Scientist: The target is a methylated-DNA--protein-cysteine methyltransferase from the Terrabacteria group, and the binder is a nanobody.

Target sequence: MAVGYFASPIGLLEVRGDRDEVTSIRFVARAEEAADTAADAVHICLRQLEEYFQGKRTAFQVPLKRTGTPFQRQVWSRVETVPFGRTAVYRDIAASLGRAGAVRAVGSANGQNRFAIVIPCHRIIGSDGSLRGYAWELWRKEWLLDHERRVTGSFLS

Starting design: EVQLVESGGGVVQPGGSLRLSCAASGFTFSLYVLYWYRQAAGIERELIASISTGGTVGYVDSVKGRFTISRDNSENTMYLQMNSLRAEDTGLYYCTAVYNSITSRTREVREYWGQGTLVTVSS

Predicted complex (target, then binder):
């Protein structure tokens, strides 16, 4: 198991993984372990996060160790299809899974995301445009959406 | 002999202002991402403001619009301008400097913390 850290504009990101796959990406208050980025997956992830925050990357190609219940994995798979600079609503995610009545359960699964930013749960919002929630605080979700909007606007100008 | 020294804390009335400084030495300041953390009594430290090496800033909702983070790389100093202070802003304020070594395979994250400066907003 390896761990690496990236100091982002919205806090310190901890990336954990093994040689082949990243196992978690989360915001932490401090680096509690000596970094070891010899694992290729962790190093690749940290580099792609740096490029993302620089506005040079809009999609991730990071091998993730996917765990969780079948329902969680279905939700996260749909969330991954929401492109950089775009949003989707919780109820449309639920409907796309054949579970139109499961909006709260989709929200719960989205909040259990283990891979900050790379699985883009920040791109899922309420049908009224409200942000609802985020596993790593709403101000970070707002920042990420604003960032992606600014970068997308830069590409179109 | 890395040092981060906070200053500018003190006692202030609600609605008042303070400007915190974080003076750095012993490292190449311009290469570090800088943070302000706050710790109120009985609560874990919380990130309140950030500024990247390129000047991109971030704020938590509770301080957005009232606090301004800035850095002066020529003076190796980071600032936090705190306006419209409230009782809930009372706490110990820490500066932090973090260097990402991602562009090299050294695998070291260098993280430095100051000792903190106390801000008290008295009713």
């Amino acid at each position: 198991m390896a761990v690496g850290y990236f100091a982002s504009p919205i806090g310190l990101l901890e990336v954990r993984g093994d040689r082949d796959e990243v196992t978690s990406i989360r915001f932490v208050a401090r680096a509690e372990e000596a970094a070891d980025t010899a694992a290729d997956a962790v190093h690749i992830c940290l580099r792609q996060l740096e490029e993302y925050f620089q506005g040079k990357r809009t999609a991730f190609q990071v091998p993730l160790k996917r765990t969780g219940t079948p329902f969680q994995r279905q939700v996260w798979s749909r969330v991954e299809t929401v492109p950089f600079g775009r949003t989707a609503v919780y109820r449309d995610i639920a409907a796309s899974l054949g579970r139109a009545g499961a909006v709260r359960a989709v929200g719960s699964a989205n909040g259990q995301n283990r891979f900050a930013i790379v699985i883009p749960c920040h791109r899922i919002i309420g049908s009224d445009g409200s942000l609802r929630g985020y596993a790593w605080e709403l101000w970070r979700k707002e920042w990420l959406l604003d960032h992606e909007r600014r970068v997308t606007g830069s590409f179109l100008s | 002999e890395v040092q981060l020294v906070e200053s500018g804390g003190g006692v202030v009335q609600p609605g008042g202002s303070l400007r915190l400084s974080c003076a750095a030495s012993g490292f190449t300041f311009s290469l570090y991402v800088l943070y302000w953390y706050r710790q109120a009594a009985g609560i874990e430290r919380e990130l309140i403001a950030s500024i990247s090496t390129g000047g991109t800033v971030g704020y938590v909702d509770s301080v957005k619009g009232r606090f301004t983070i800035s850095r002066d790389n020529s003076e190796n100093t980071m600032y936090l301008q705190m306006n419209s202070l409230r009782a809930e802003d009372t706490g110990l304020y820490y500066c932090t400097a973090v260097y990402n070594s991602i562009t090299s395979r050294t695998r070291e994250v260098r993280e430095y913390w100051g000792q903190g400066t106390l801000v008290t907003v008295s009713s």

How does this design sit?

Colleague: All structures and binding outcomes here are computed predictions, not measurements. Numbering runs sequentially along each chain, without an antibody scheme.

The nanobody gathers around the target's strand and loop from Tyr5 to Gly11, with CDR1 against Ala7 and Gly11, CDR2 at Pro9, and CDR3 along the strand. CDR3 also reaches the target helix carrying His43 and Arg47, while framework residues meet the target's Arg30 and Trp139.

Scientist: What happens on changing the binder's glutamate 111 to methionine, in CDR3?

Colleague: The swap is predicted to boost binding, and this design becomes the running best. Glutamate lies against the target's Arg30 and hydrogen-bonds to the backbone of Ala31. Methionine gives up that bond but stays against Arg30, so a flexible, nonpolar side chain may suit the hydrocarbon part of that arginine.

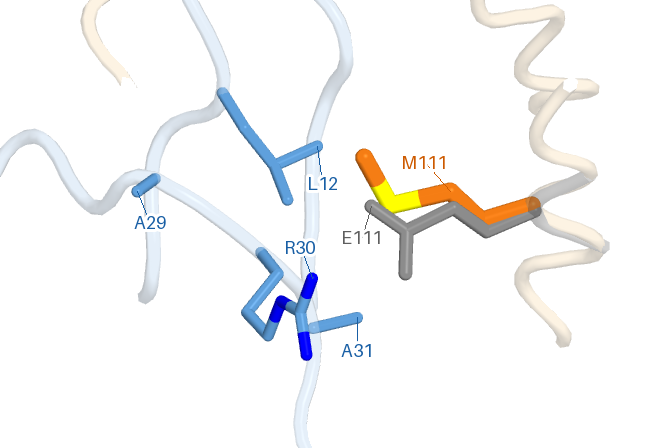
Glutamate 111 to methionine near target Leu12, Arg30 and Ala31, with the old side chain gray, the new one orange and target residues blue. Here and below, any dashes link polar atoms that lie close in one sampled model; the text counts only contacts that most of the models share.

Scientist: How about asparagine 100 to threonine with serine 104 to histidine, both in CDR3?

Colleague: The calculation favors the pair, and both carry forward. Thr100 keeps asparagine's contacts with the target's Phe6 and Ala7, including the bond to the Ala7 backbone, and adds Tyr5. Where Ser104 only grazes the target's His43, His104 makes a backbone hydrogen bond to it. Elsewhere, binder Met111 gains target Leu12, while binder Tyr37 loses its bond to target Ala29. Neither swap can be credited alone.

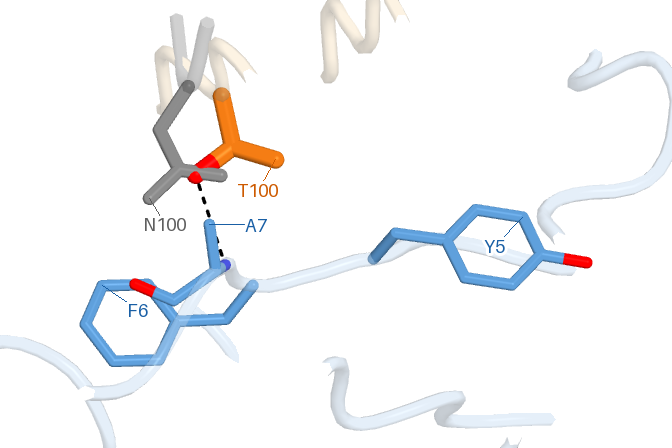
Asparagine 100 to threonine, beside target Tyr5, Phe6 and Ala7.

Scientist: And threonine 100 to asparagine, together with arginine 107 to valine in the same loop?

Colleague: That design is predicted to diminish binding, so the running best stands. Asn100 bonds to the target's Tyr5 backbone and touches Phe6, but lets go of Ala7. Val107 stays against the target's His43 and Leu46 without arginine's bonds to the Val3 and Ala35 backbones. From this design alone, either loss could be responsible.

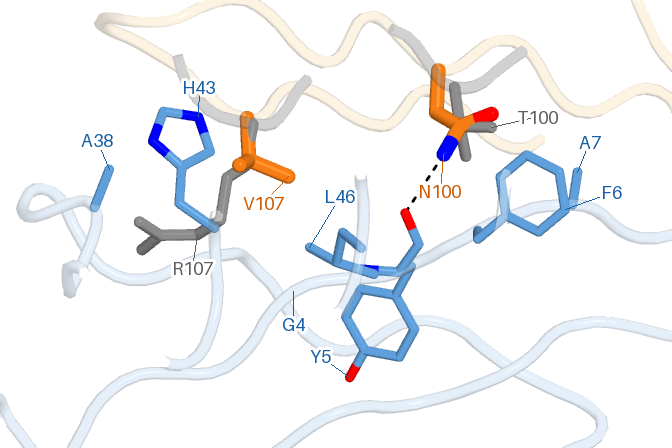
Threonine 100 to asparagine and arginine 107 to valine, with target Tyr5, Phe6, Ala7, His43 and Leu46.

Scientist: What about tyrosine 35 to glutamate in CDR1, with isoleucine 102 to valine in CDR3?

Colleague: These are strongly disfavored by the calculation, and neither is kept. In the running best, Tyr35 bonds to the target backbone at Ser8 and Gly11, and Ile102 rests on the target's Leu46 and Arg47. The variant cannot be placed reliably, so its contacts are unknown. Trading an aromatic ring for a charge beside that loop could be costly, but the swaps are not separated.

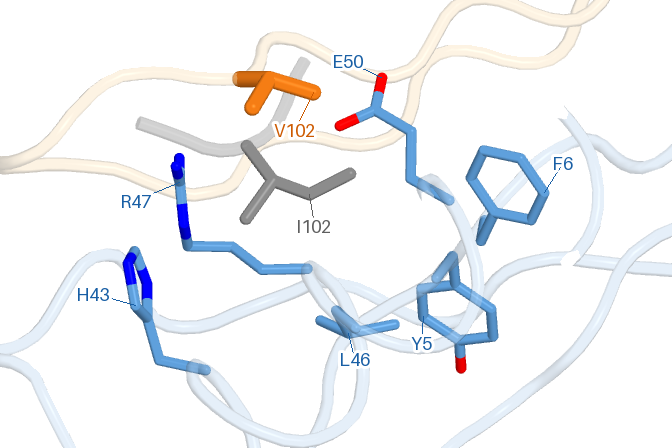
Isoleucine 102 to valine, laid onto the earlier design's pose near target His43, Leu46, Arg47 and Glu50.

Scientist: What does threonine 100 to glutamate do by itself?

Colleague: It is predicted to destabilize the complex greatly, so threonine stays. Glu100 retains the target's Phe6 but loses Tyr5 and Ala7, backbone bond included. The binder's Tyr35 also loses its bond to target Gly11. A longer, charged side chain seems a poor match for this close approach to the strand.

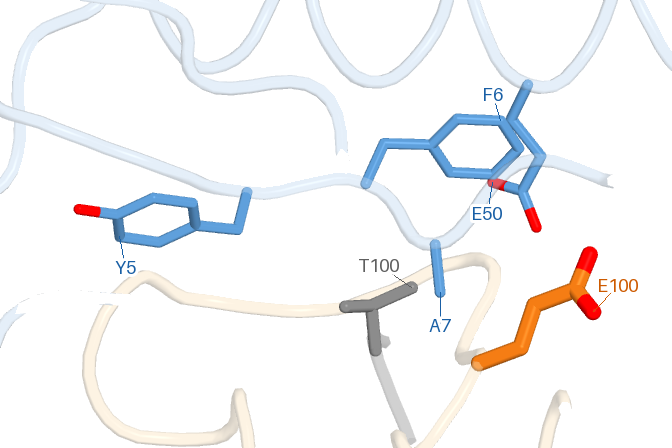
Threonine 100 to glutamate, with target Tyr5, Phe6, Ala7 and Glu50.

Scientist: And arginine 107 to valine alone?

Colleague: Predicted binding is about the same, and arginine is retained. Valine gives up the bonds to the target's Val3 and Ala35 and settles against Gly4, Ala38 and Leu46, where nonpolar contact may compensate. This points to asparagine at binder position 100 as the likely liability when those swaps come together.

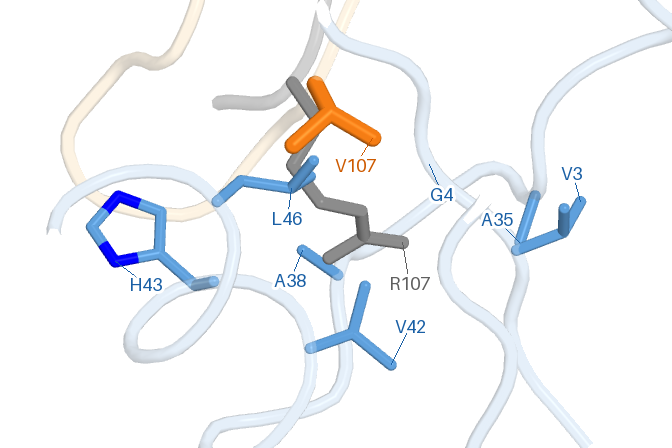
Arginine 107 to valine, among target Val3, Gly4, Ala35, Ala38, His43 and Leu46.

Scientist: How does tyrosine 35 to tryptophan fare?

Colleague: The calculation disfavors it heavily, and it is dropped. Tryptophan touches the target's Ala7, Gly11 and Leu12, but lacks tyrosine's bonds to the Ser8 and Gly11 backbones. The binder's Met111 also comes away from target Leu12 and Arg30. The larger ring probably disturbs its neighbours while failing to replace the hydroxyl.

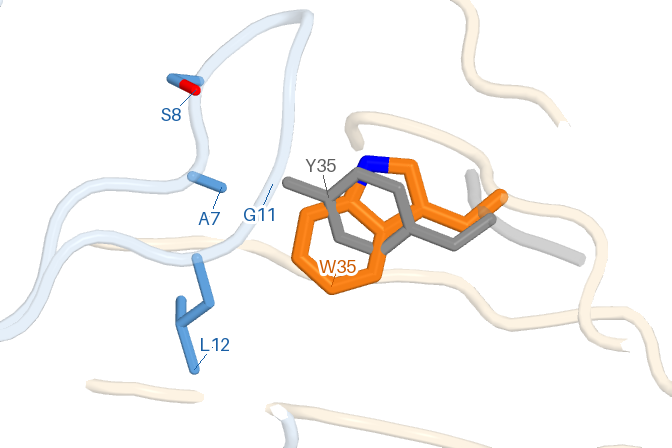
Tyrosine 35 to tryptophan, beside target Ala7, Ser8, Gly11 and Leu12.

Scientist: Suppose the swap is threonine 100 to leucine.

Colleague: Leucine is predicted to diminish binding sharply, leaving the running best in place. It touches the target's Tyr5, Phe6 and Ala7 as threonine does, but the Ala7 backbone bond disappears, as does the bond from binder Tyr35 to target Gly11. Covering the strand appears insufficient without a compact shape and that hydrogen bond.

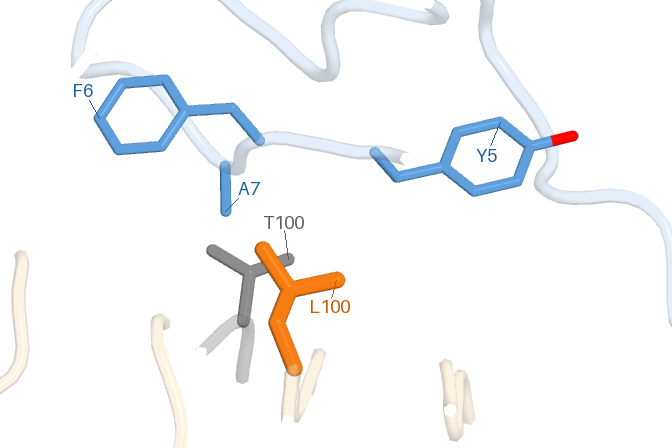
Threonine 100 to leucine, beside target Tyr5, Phe6 and Ala7.

Scientist: What of glycine 58 to arginine in CDR2, with threonine 106 to glutamine in CDR3?

Colleague: Together they are predicted to destabilize the complex severely, and both are set aside. Gly58 only skims the target's Pro9, Trp139 and Trp143, and Thr106 hardly reaches its His43. With no dependable placement for the variant, contacts cannot explain the result. A charge near that largely nonpolar patch is one possible cause.

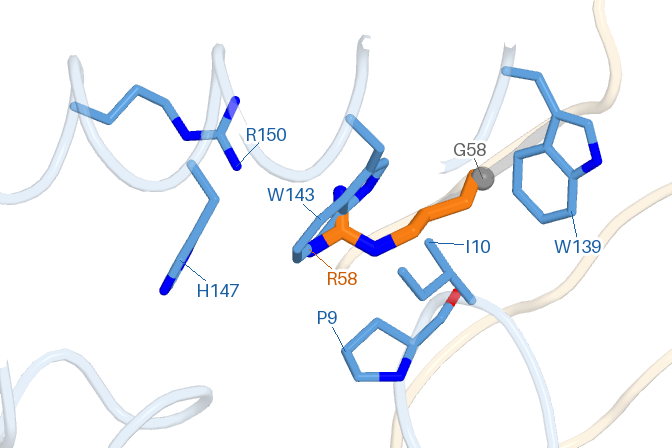
Glycine 58 to arginine, laid onto the earlier design's pose near target Pro9, Ile10, Trp139 and Trp143.

Scientist: And serine 52 to threonine in CDR2, with histidine 104 to serine?

Colleague: This design is predicted to stabilize the complex and becomes the running best. Ser52 scarcely meets the target's Pro9, whereas Thr52 rests against it, plausibly because the added methyl suits the proline ring. Restoring Ser104 removes that position's backbone bond to target His43, but binder Thr106 gains one. The benefit belongs to the pair, though histidine is evidently dispensable here.

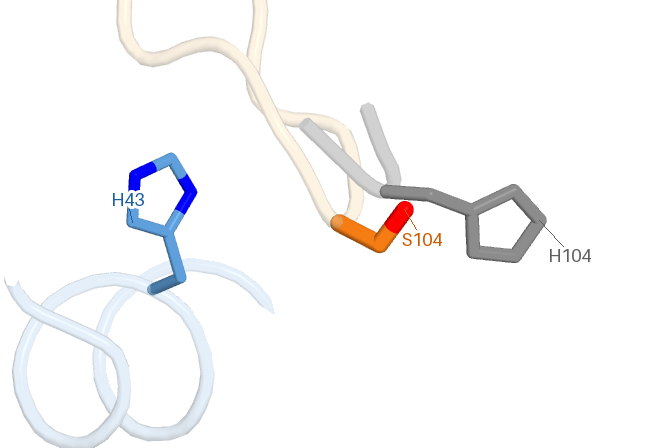
Histidine 104 to serine, beside target His43.

Scientist: From there, what does arginine 107 to serine do?

Colleague: The calculation shows no real preference, so arginine stays. It bonds to the target's His43 and the backbones of Val3, Ala35 and Thr37, and leans on Leu46. Serine makes only glancing contact in that area. The contacts don't explain why losing so much matters so little.

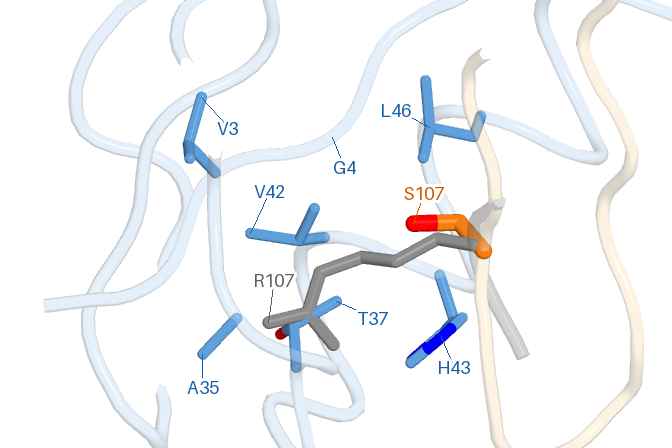
Arginine 107 to serine, with target Val3, Ala35, Thr37, His43 and Leu46.

Scientist: How about tyrosine 35 to proline, with serine 50 to tryptophan in CDR2?

Colleague: That combination is strongly disfavored by the calculation and is not kept. Tyr35 bonds to the target backbone at Ser8 and Gly11, and Ser50 does so at Pro9. The variant's position is too uncertain to read contacts from. Both hydroxyls are gone, however, and proline could distort the binder's backbone while tryptophan could crowd the target loop.

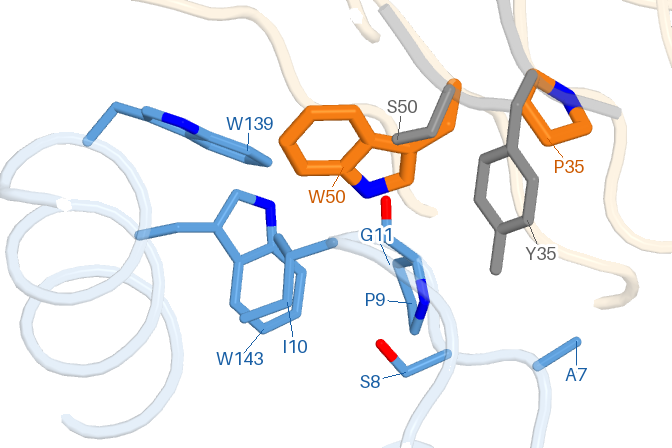
Tyrosine 35 to proline and serine 50 to tryptophan, with target Ser8, Pro9, Ile10, Gly11 and Trp139.

Scientist: What follows from valine 57 to leucine in CDR2, plus threonine 100 to arginine?

Colleague: They are predicted to diminish binding greatly, and neither carries forward. Leu57 preserves valine's backbone bond to the target's Trp143. Arg100 keeps target Phe6 and forms a salt bridge with Glu50, but abandons Tyr5 and Ala7. Given the single swaps at position 100, arginine is the likelier cause, although it is not isolated here.

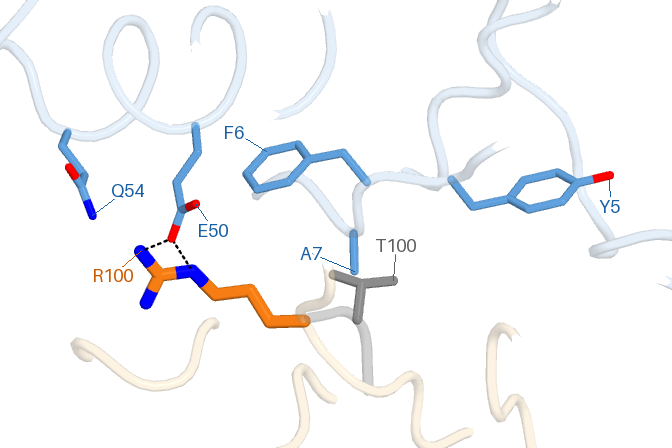
Threonine 100 to arginine, with target Tyr5, Phe6, Ala7 and Glu50.

Scientist: And glycine 58 to methionine, with arginine 105 to lysine in CDR3?

Colleague: Predicted binding hardly moves, and the running best holds. Met58 reaches the target's Ile10 and Trp139, while either residue at 105 just brushes its His43. The gain may be offset elsewhere, since binder Tyr35 loses its bond to target Gly11 and binder Thr56 leaves target Pro9. Position 58 can apparently accommodate a long, uncharged side chain.

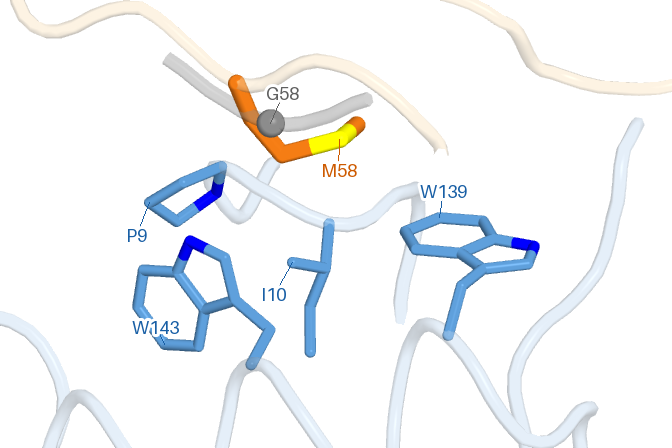
Glycine 58 to methionine, near target Pro9, Ile10, Trp139 and Trp143.

Scientist: What about valine 57 to threonine?

Colleague: The complex is predicted to be about as stable as before, so valine remains. Both residues make the backbone hydrogen bond to the target's Trp143. A main-chain interaction would plausibly be indifferent to an exchange between such similarly shaped side chains.

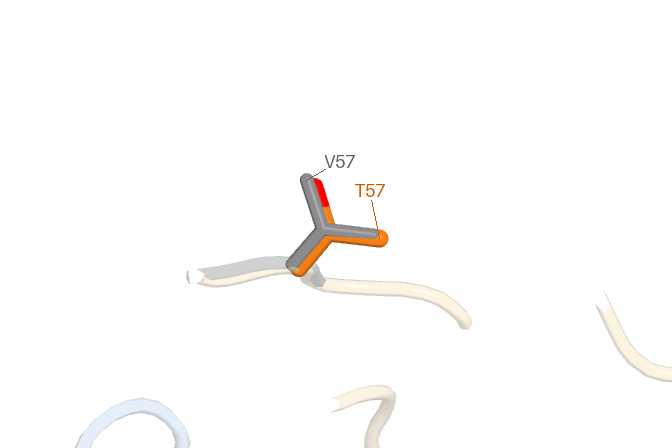
Valine 57 to threonine, with no target residue close enough to be drawn.

Scientist: How do tyrosine 35 to phenylalanine and threonine 52 to arginine fare together?

Colleague: The pair is predicted to destabilize the complex substantially and is left out. Phe35 touches the target's Ala7 and Gly11 but has no hydroxyl for the backbone bonds. Arg52 keeps target Pro9, reaches Phe6 and bonds to the Ala7 backbone, while binder Thr100 loses those same Phe6 and Ala7 interactions. The missing hydroxyl, competition from arginine, or both could account for it.

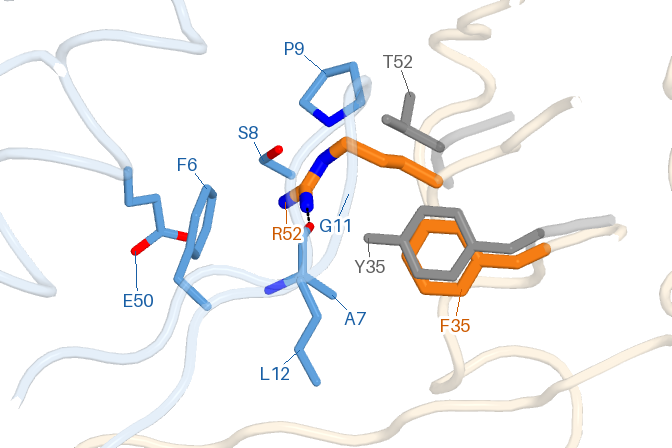
Tyrosine 35 to phenylalanine and threonine 52 to arginine, with target Phe6, Ala7, Ser8, Pro9 and Gly11.

Scientist: And arginine 107 to valine on the present running best?

Colleague: It is neither favored nor disfavored to any clear degree by the calculation, so arginine is kept. Valine maintains contact with the target's His43 and Leu46 while shedding arginine's hydrogen bonds. As with serine, this suggests those bonds bring little net benefit.

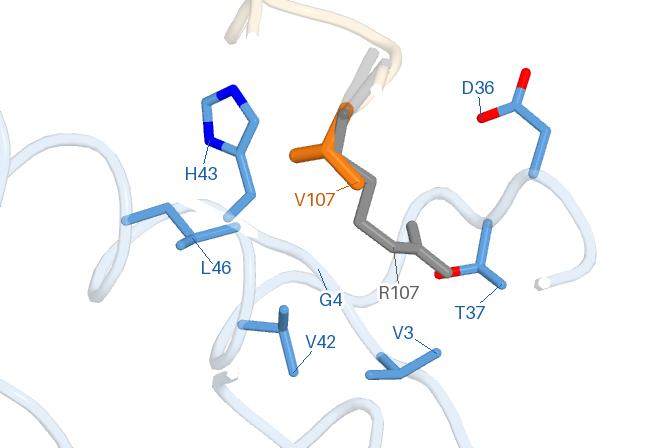
Arginine 107 to valine, near target Val3, Thr37, His43 and Leu46.

Scientist: Which design is best overall?

Colleague: The one carrying serine 52 to threonine, asparagine 100 to threonine and glutamate 111 to methionine. The calculation strongly favors it over the start, and its interface is predicted with confidence.

Final design: EVQLVESGGGVVQPGGSLRLSCAASGFTFSLYVLYWYRQAAGIERELIASITTGGTVGYVDSVKGRFTISRDNSENTMYLQMNSLRAEDTGLYYCTAVYTSITSRTREVRMYWGQGTLVTVSS

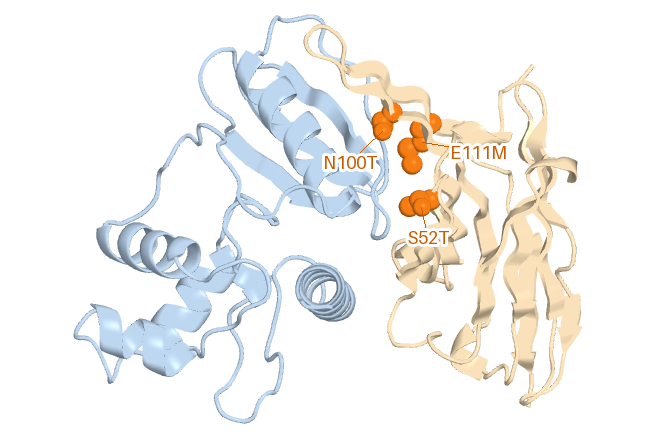
The whole final complex, with the target pale blue, the binder pale orange and side chains that differ from the start as orange spheres.

Scientist: So what does this target want from a binder?

Colleague: The predictions favor a close fit to its backbone from Tyr5 to Gly11. At binder position 35 that means tyrosine, bonding to target Ser8 and Gly11. At 100 it means threonine, lying along the strand and bonding to target Ala7. Around these, they favor methionine at 111, against target Leu12 and Arg30. The best design also has small hydroxyl-bearing residues at 50 and 52 beside target Pro9, though neither is varied alone.

Binder position 107 is tolerant despite its hydrogen bonds, and 57 accepts threonine. The predictions argue against replacing Tyr35, even with another aromatic, and against longer side chains at 100, whether charged or nonpolar. Tryptophan at 50 and arginine at 52 or 58 also deserve caution, although that evidence comes only from paired swaps.